# Minibinder mutations against a Pseudomonas viridiflava LprI family protein

The target is a lysozyme inhibitor LprI family protein from Pseudomonas viridiflava, or possibly one domain of it.

Target sequence: RLYVNEISNPDIITCTQASYAKLDKVLNAQYNSLLSELDSPSKSELLSTHKAWVTLKEEYCDDLKHSGAESPVEIISCKTQFTSFRLSEIIYLHTGVVGDGFYKA

Starting binder: MDIVELIRKILEKFKEFIKKIKEEPKKYSEEELILILLRFYTAFLKLIVKMIRERRKNGKKLDPEVYRELKKLLQEFGKLVLEFFKLIREKRK

Co-folded model of the target and the binder:
Amino acid sequence: RLYVNEISNPDIITCTQASYAKLDKVLNAQYNSLLSELDSPSKSELLSTHKAWVTLKEEYCDDLKHSGAESPVEIISCKTQFTSFRLSEIIYLHTGVVGDGFYKA
Amino acid sequence: MDIVELIRKILEKFKEFIKKIKEEPKKYSEEELILILLRFYTAFLKLIVKMIRERRKNGKKLDPEVYRELKKLLQEFGKLVLEFFKLIREKRK
């Protein structure tokens, strides 16, 4: 039996990572669906854009200014935020629907 | 020209193109707008990654000032992408 006050860092990391993995799967499904519907030049360019986006997410979040690698939850949360925004962008390109939280600036 | 100046030039070209589309909306098909958006997006993201790699001195973490600068650039670009999505949506009506 776990109390909230006694949840360890490894347990928090595991739950955060599972949430990220679920969101990543949804993004990949939507991305592949959009990719299948685009004409050839746009399909090729989306592949390039998405690869560049993955690189940005990884390099930006891995360089977060925290006390070294002791903050993996914050790194994973950063990647989750990037992935949530990207999912909204992919859905918008696919369907034209502006989702909640698509752009918060 | 330093990397930030290149990124700002991409942002200005993006703004100018959005203005051109608004002035002549029937000139551009939905497919053309999607391709143009993706090309701006790829160019911007590649430059941002290059900026991150250049500012990561000797394999060390980025300076907080660099993170603030990156956030500003990403936010500016995000606003333009949203504006561009609205133009694509108009084509789908």
């Amino acid at each position: 039996r776990l109390y909230v006050n006694e949840i360890s860092n490894p347990d928090i990391i595991t739950c955060t990572q599972a949430s990220y993995a679920k969101l990543d799967k949804v993004l990949n499904a939507q991305y592949n669906s959009l990719l299948s519907e685009l004409d050839s030049p746009s399909k090729s360019e989306l592949l390039s854009t998405h690869k560049a986006w993955v690189t940005l997410k990884e390099e930006y979040c891995d360089d977060l200014k925290h006390s070294g690698a002791e903050s993996p939850v914050e790194i994973i949360s950063c990647k989750t935020q990037f992935t949530s925004f990207r999912l909204s962008e992919i859905i918008y390109l696919h369907t034209g629907v502006v989702g909640d939280g698509f752009y918060k600036a | 020209m330093d990397i930030v100046e290149l990124i700002r030039k991409i942002l200005e070209k993006f703004k100018e193109f959005i203005k051109k589309i608004k002035e002549e909306p029937k000139k551009y098909s939905e497919e053309e707008l999607i391709l143009i958006l993706l090309r701006f997006y790829t160019a911007f993201l590649k430059l941002i990654v290059k900026m991150i790699r250049e500012r990561r001195k000797n394999g060390k973490k980025l300076d907080p000032e660099v993170y603030r600068e990156l956030k500003k650039l990403l936010q500016e670009f995000g606003k333009l992408v949203l504006e561009f999505f609205k133009l694509i949506r108009e084509k789908r009506k």

All structures and binding effects here are computed, and none has been tested experimentally.

## R56H+V81E+L82Y

Binder Arg56 forms salt bridges with target Glu59 and Asp63, Val81 grazes target Glu89, and Leu82 rests on target Tyr103. This mutant has higher predicted affinity than the starting binder and becomes the parent sequence.

His56 hydrogen-bonds to Asp63, Glu81 sits against the like-charged Glu89, and Tyr82 finds no lasting partner. These contacts do not explain the gain, and no single mutation can be credited.

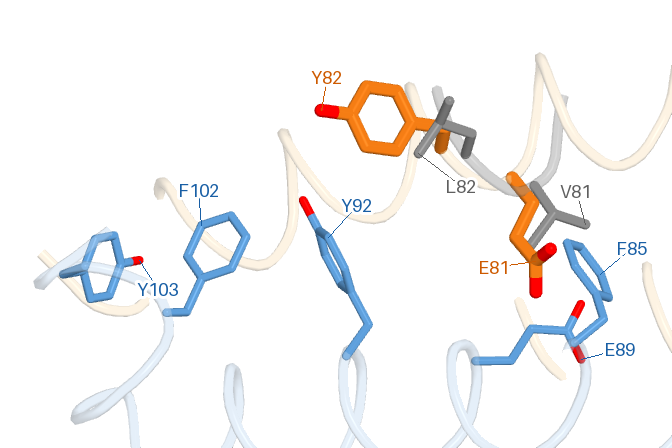
L82Y and V81E near target Glu89, Tyr92 and Tyr103, with old side chains gray, new ones orange and target residues blue. Dashes in these pictures mark polar contacts in a single prediction; only those that persist from model to model count as bonds in the text.

## F85R

Binder Phe85 lies against target Tyr92 and Leu93. Modeled binding goes down with F85R, so Phe85 stays. Arg85 reaches Glu89 and Tyr92 but loses Leu93, suggesting that this patch prefers a nonpolar side chain.

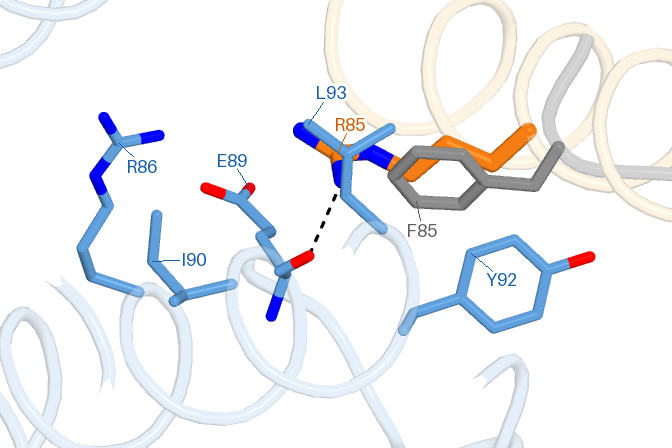
F85R with target Glu89, Tyr92 and Leu93.

## Y41K

Binder Tyr41 touches target Thr49 and hydrogen-bonds to Glu89. With Y41K, predicted binding holds steady, and the parent sequence is kept. Lys41 forms a salt bridge with Glu89, but repulsion from nearby target Arg86 may cancel the benefit.

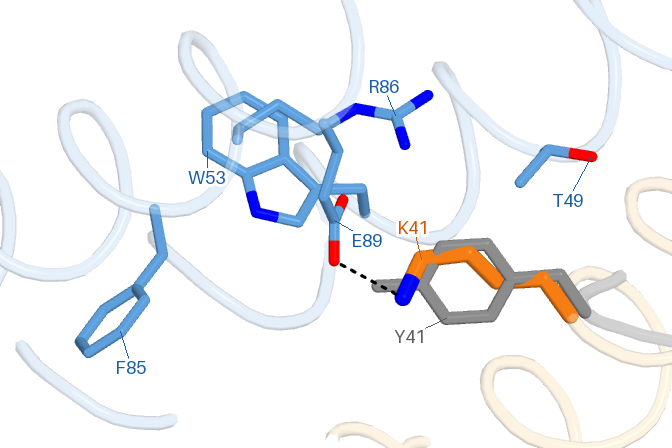
Y41K with target Thr49, Arg86 and Glu89.

## R89A

Binder Arg89 has no consistent target contact. The binder with R89A is predicted to match the parent sequence, which is retained. Ala89 only brushes target Tyr92, so the long side chain appears dispensable.

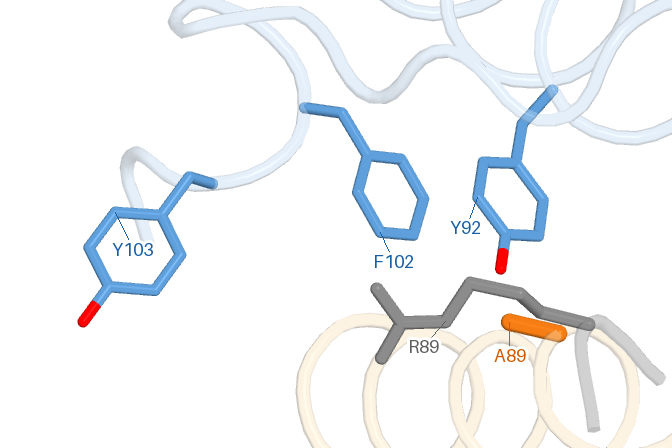
R89A near target Tyr92, Phe102 and Tyr103.

## K61S

Binder Lys61, in a loop, leans on target His66. Compared with the parent sequence, K61S shows no change in computed affinity and is not adopted. Ser61 still touches His66, a contact that apparently needs neither length nor charge.

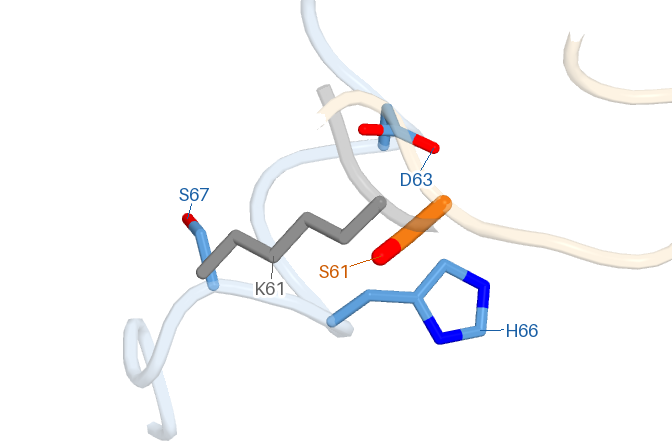
K61S with target Asp63, His66 and Ser67.

## L74R+Q75D+R89A

In binder helix 3, Leu74 skims target Leu56, while Gln75 and Arg89 lack stable partners. Predicted affinity matches that of the parent sequence, which stays. Arg74 reaches target Phe82, Asp75 remains free, and Ala89 grazes Tyr92. All three positions seem peripheral.

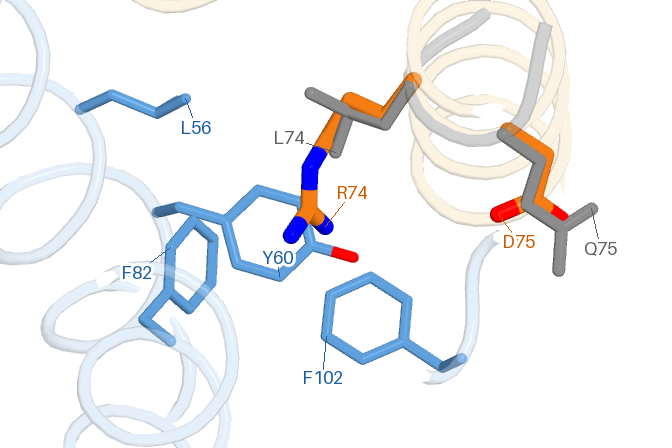
L74R and Q75D near target Leu56, Tyr60 and Phe82.

## K93M

Lys93, the binder's last residue, has no hold on the target. Modeled binding stays put with K93M, and the mutation is dropped. Met93 is equally unengaged, which probably explains the indifference.

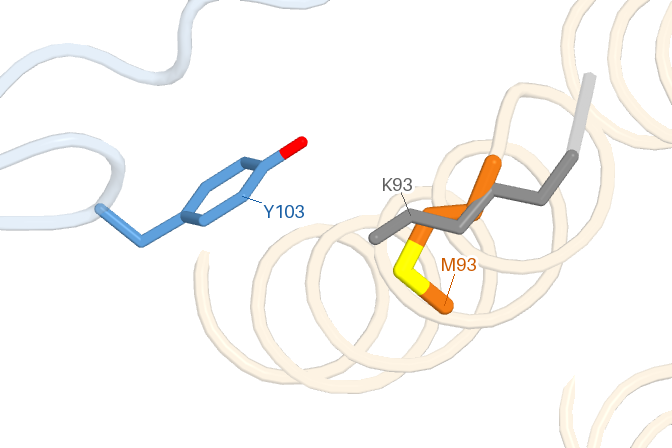
K93M with target Tyr103.

## E30R

Binder Glu30, in helix 2, makes no regular target contact. With E30R, expected binding holds steady, so Glu30 remains. Arg30 hydrogen-bonds to the backbone of target Leu93 while binder Arg92 loses its bond there, plausibly an even trade.

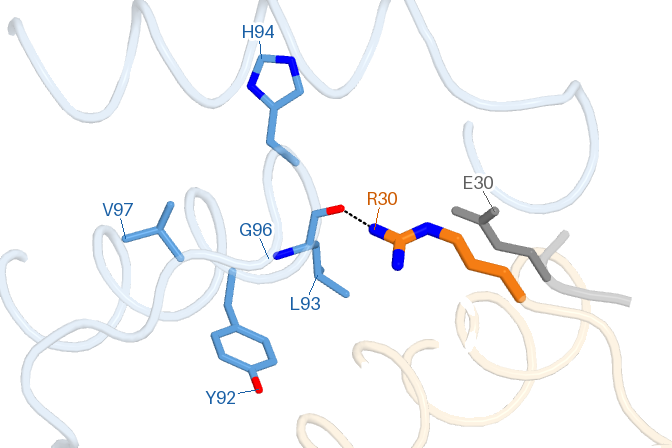
E30R near target Tyr92, Leu93 and His94.

## K61L+F85M+R92K

Binder Lys61 touches target His66, Phe85 covers Tyr92 and Leu93, and Arg92 hydrogen-bonds to the Leu93 backbone. This mutant is predicted to match the parent sequence and does not replace it.

Leu61 keeps His66, and Lys92 bonds to the backbone of Leu93 and His94. Met85 meets Glu89, Tyr92 and Phe102. It loses Leu93, as Arg85 does, but its nonpolar chain may suit the patch better.

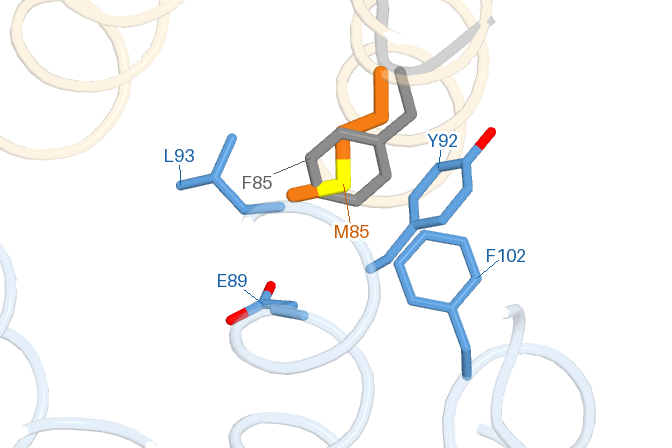
F85M with target Glu89, Tyr92, Leu93 and Phe102.

## T42N+V49M+I88F

Binder Thr42 hydrogen-bonds to target Glu45 and Thr49, including the latter's backbone. Val49 nestles against target Thr55 and Leu56, and Ile88 grazes Leu93. The mutant shows a large loss of predicted affinity relative to the parent sequence and is set aside.

Asn42 bonds to Glu45 and Ser48 but no longer to Thr49. Met49 extends to Glu59, and Phe88 meets Tyr92. Lost hydrogen bonds or added bulk could be responsible, but the mutations are not tested separately.

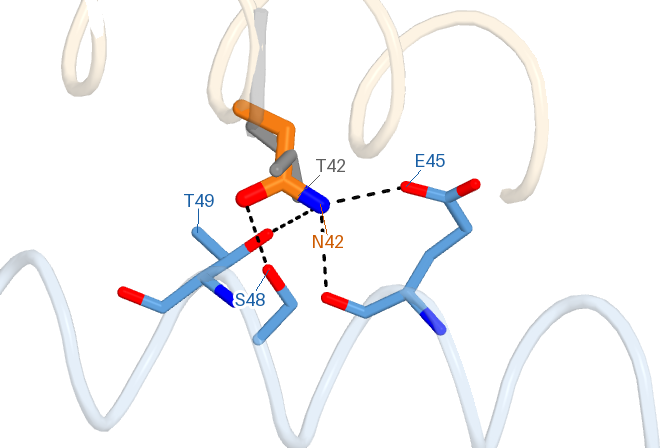
T42N with target Glu45, Ser48 and Thr49.

## Y67R

Binder Tyr67, in helix 3, lies against target Tyr60 and hydrogen-bonds to Asp63. Y67R raises predicted affinity, and this mutant becomes the parent sequence.

Arg67 forms a salt bridge with Asp63, bonds to the Tyr60 backbone, and lies along Tyr60 and Leu64. Binder Leu62 also gains contact with Tyr60. Arginine likely suits the site because it keeps a long packing surface while adding a charge opposite to Asp63.

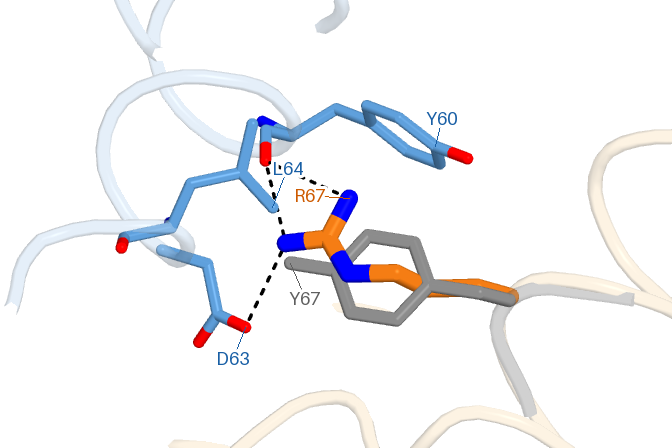
Y67R with target Tyr60, Asp63 and Leu64.

## K61E+R67A+E81N

Binder Lys61 now bonds to the backbone of target Asp63 and Lys65, Arg67 engages Tyr60, Asp63 and Leu64, and Glu81 abuts Glu89. Modeled binding drops sharply with these mutations, so the parent sequence stands.

Glu61 touches His66 instead, Asn81 hydrogen-bonds to Glu89, and Ala67 loses all of the arginine's contacts. Given the Y67R result, removing Arg67 is a likely cause, though the other mutations may contribute.

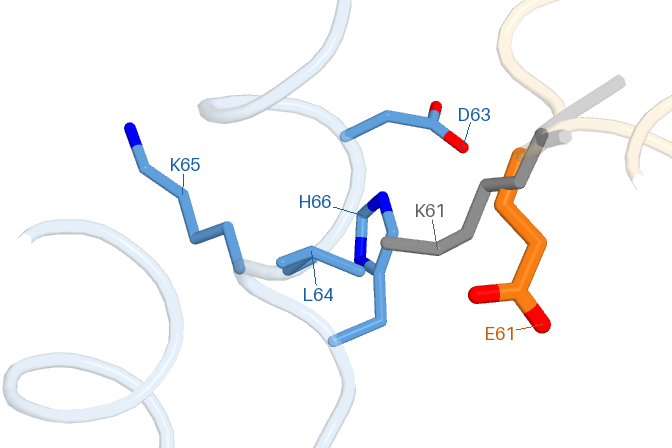
K61E near target Asp63, Lys65 and His66.

## L33Q+F85L+R92M

Binder Leu33 has no firm target contact, Phe85 touches Glu89, Tyr92 and Leu93, and Arg92 bonds to the backbone of the last two. With this set, predicted binding is unchanged, and the parent sequence is kept.

Gln33 and Met92 are unengaged, while Leu85 still covers Tyr92 and Leu93. Nonpolar packing seems sufficient here without the Arg92 bonds.

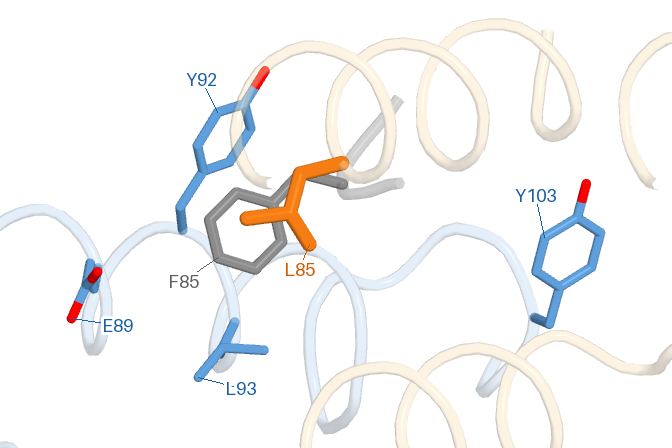
F85L with target Glu89, Tyr92 and Leu93.

## R53H

Binder Arg53, in helix 2, forms a salt bridge with target Glu59. The binder with R53H matches the parent sequence in the predictions, so Arg53 stays. His53 hydrogen-bonds to Glu59, which apparently serves as well as the charge pair.

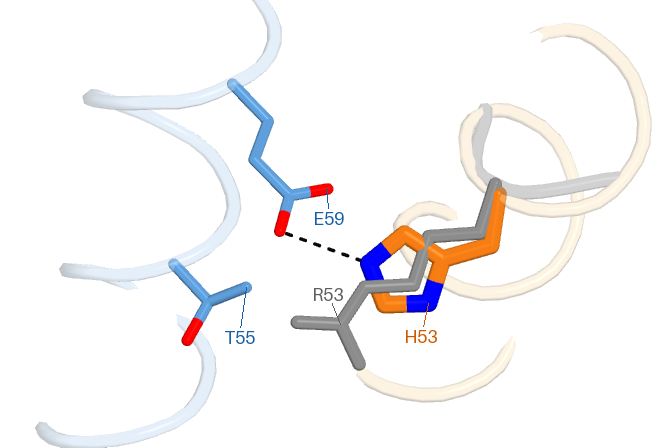
R53H with target Thr55 and Glu59.

## I34T+K86E+R89A

Binder Ile34 rests on target Leu38, Lys86 brushes Tyr92, and Arg89 brushes Tyr92 and Gly96. Computed affinity shows no change from the parent sequence, which is retained. Thr34 only skims Leu38, Ser42 and Leu93, Glu86 still grazes Tyr92, and Ala89 is free. These light contacts probably contribute little.

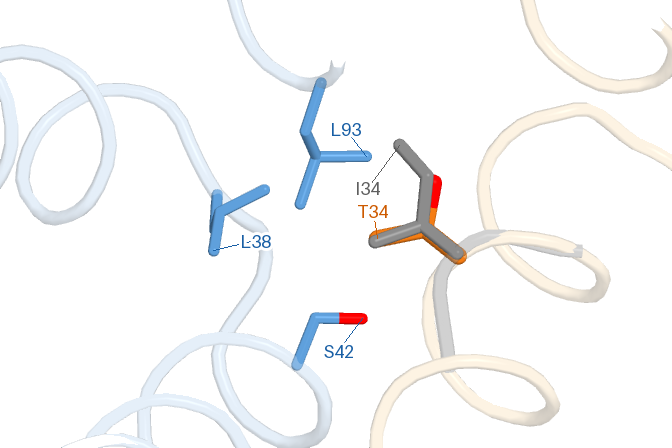
I34T with target Leu38, Ser42 and Leu93.

## I34T+F85L+R89A

Binder Ile34 contacts target Leu38, Phe85 spans Glu89, Tyr92 and Leu93, and Arg89 skims Tyr92 and Gly96. Predicted affinity equals that of the parent sequence, and nothing is carried forward. Thr34 makes only glancing contacts, Ala89 meets Gly96, and Leu85 keeps Tyr92 and Leu93, again suggesting that an aromatic ring is optional.

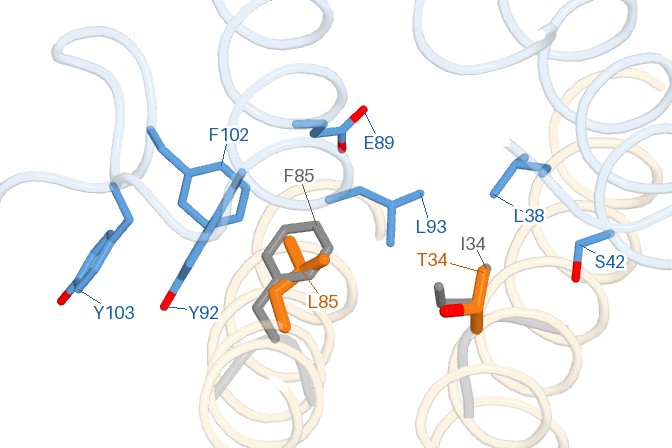
F85L and I34T near target Leu38, Tyr92 and Leu93.

## R89A in the Arg67 background

Binder Arg89 lightly touches target Tyr92 and Gly96. Modeled binding is unmoved by R89A alone, leaving the parent sequence in place. Ala89 grazes Tyr92, consistent with a marginal role for this position.

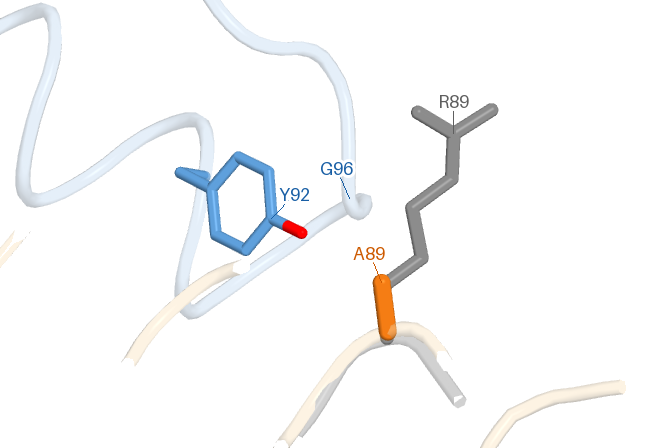
R89A with target Tyr92 and Gly96.

## L35I+L70I+L74I

Binder Leu35 sits against target Pro41 and Glu45, Leu70 against Tyr60, and Leu74 just reaches Leu56. With these mutations, predicted binding holds steady, and the parent sequence remains. Ile35 touches Pro41 and Ser42, Ile70 keeps Tyr60, and Ile74 meets Phe82. Similar size and hydrophobicity probably make the swaps tolerable.

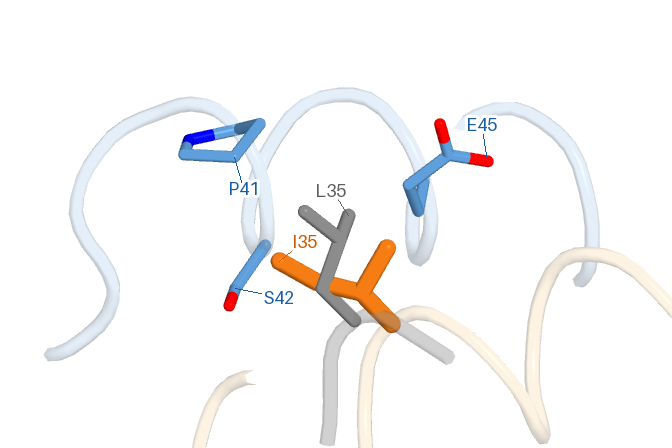
L35I with target Pro41, Ser42 and Glu45.

## Final sequence

The best design carries R56H+Y67R+V81E+L82Y and is predicted to bind better than the starting binder, with a confidently modeled interface.

Final binder: MDIVELIRKILEKFKEFIKKIKEEPKKYSEEELILILLRFYTAFLKLIVKMIRERHKNGKKLDPEVRRELKKLLQEFGKLEYEFFKLIREKRK

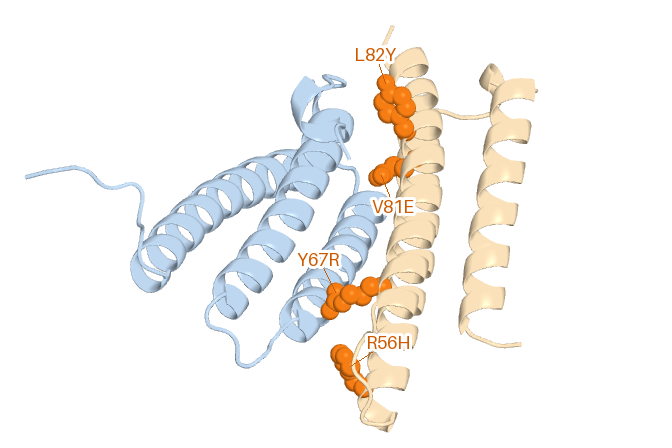
The final complex, with the target pale blue, the binder pale orange and the mutated side chains as orange spheres.

## What the target wants

The predictions favor arginine at binder position 67, where it pairs with target Asp63 and lies along Tyr60 and Leu64. They also favor a nonpolar residue at 85, facing target Tyr92 and Leu93. Phenylalanine works there, and leucine and methionine are tolerated in combination mutants.

Binder helix 2 supplies much of the modeled interface. Leu38, Leu45, Ile48 and Ile52, never mutated here, join Val49 in covering the target from Ser42 to Tyr60, while Thr42 hydrogen-bonds to Glu45 and Thr49. The target's acidic residues accept hydrogen-bond donors: tyrosine or lysine at binder position 41 for Glu89, and arginine or histidine at 53 for Glu59. His56, Glu81 and Tyr82 are supported only as a set. Binder positions 30, 89 and 93 accept the substitutions tried with no predicted gain.

The predictions argue against arginine at 85 and, more strongly, against T42N+V49M+I88F and K61E+R67A+E81N. The cautious choice is to preserve Thr42, Val49 and Arg67, although neither large loss is traced to a single mutation.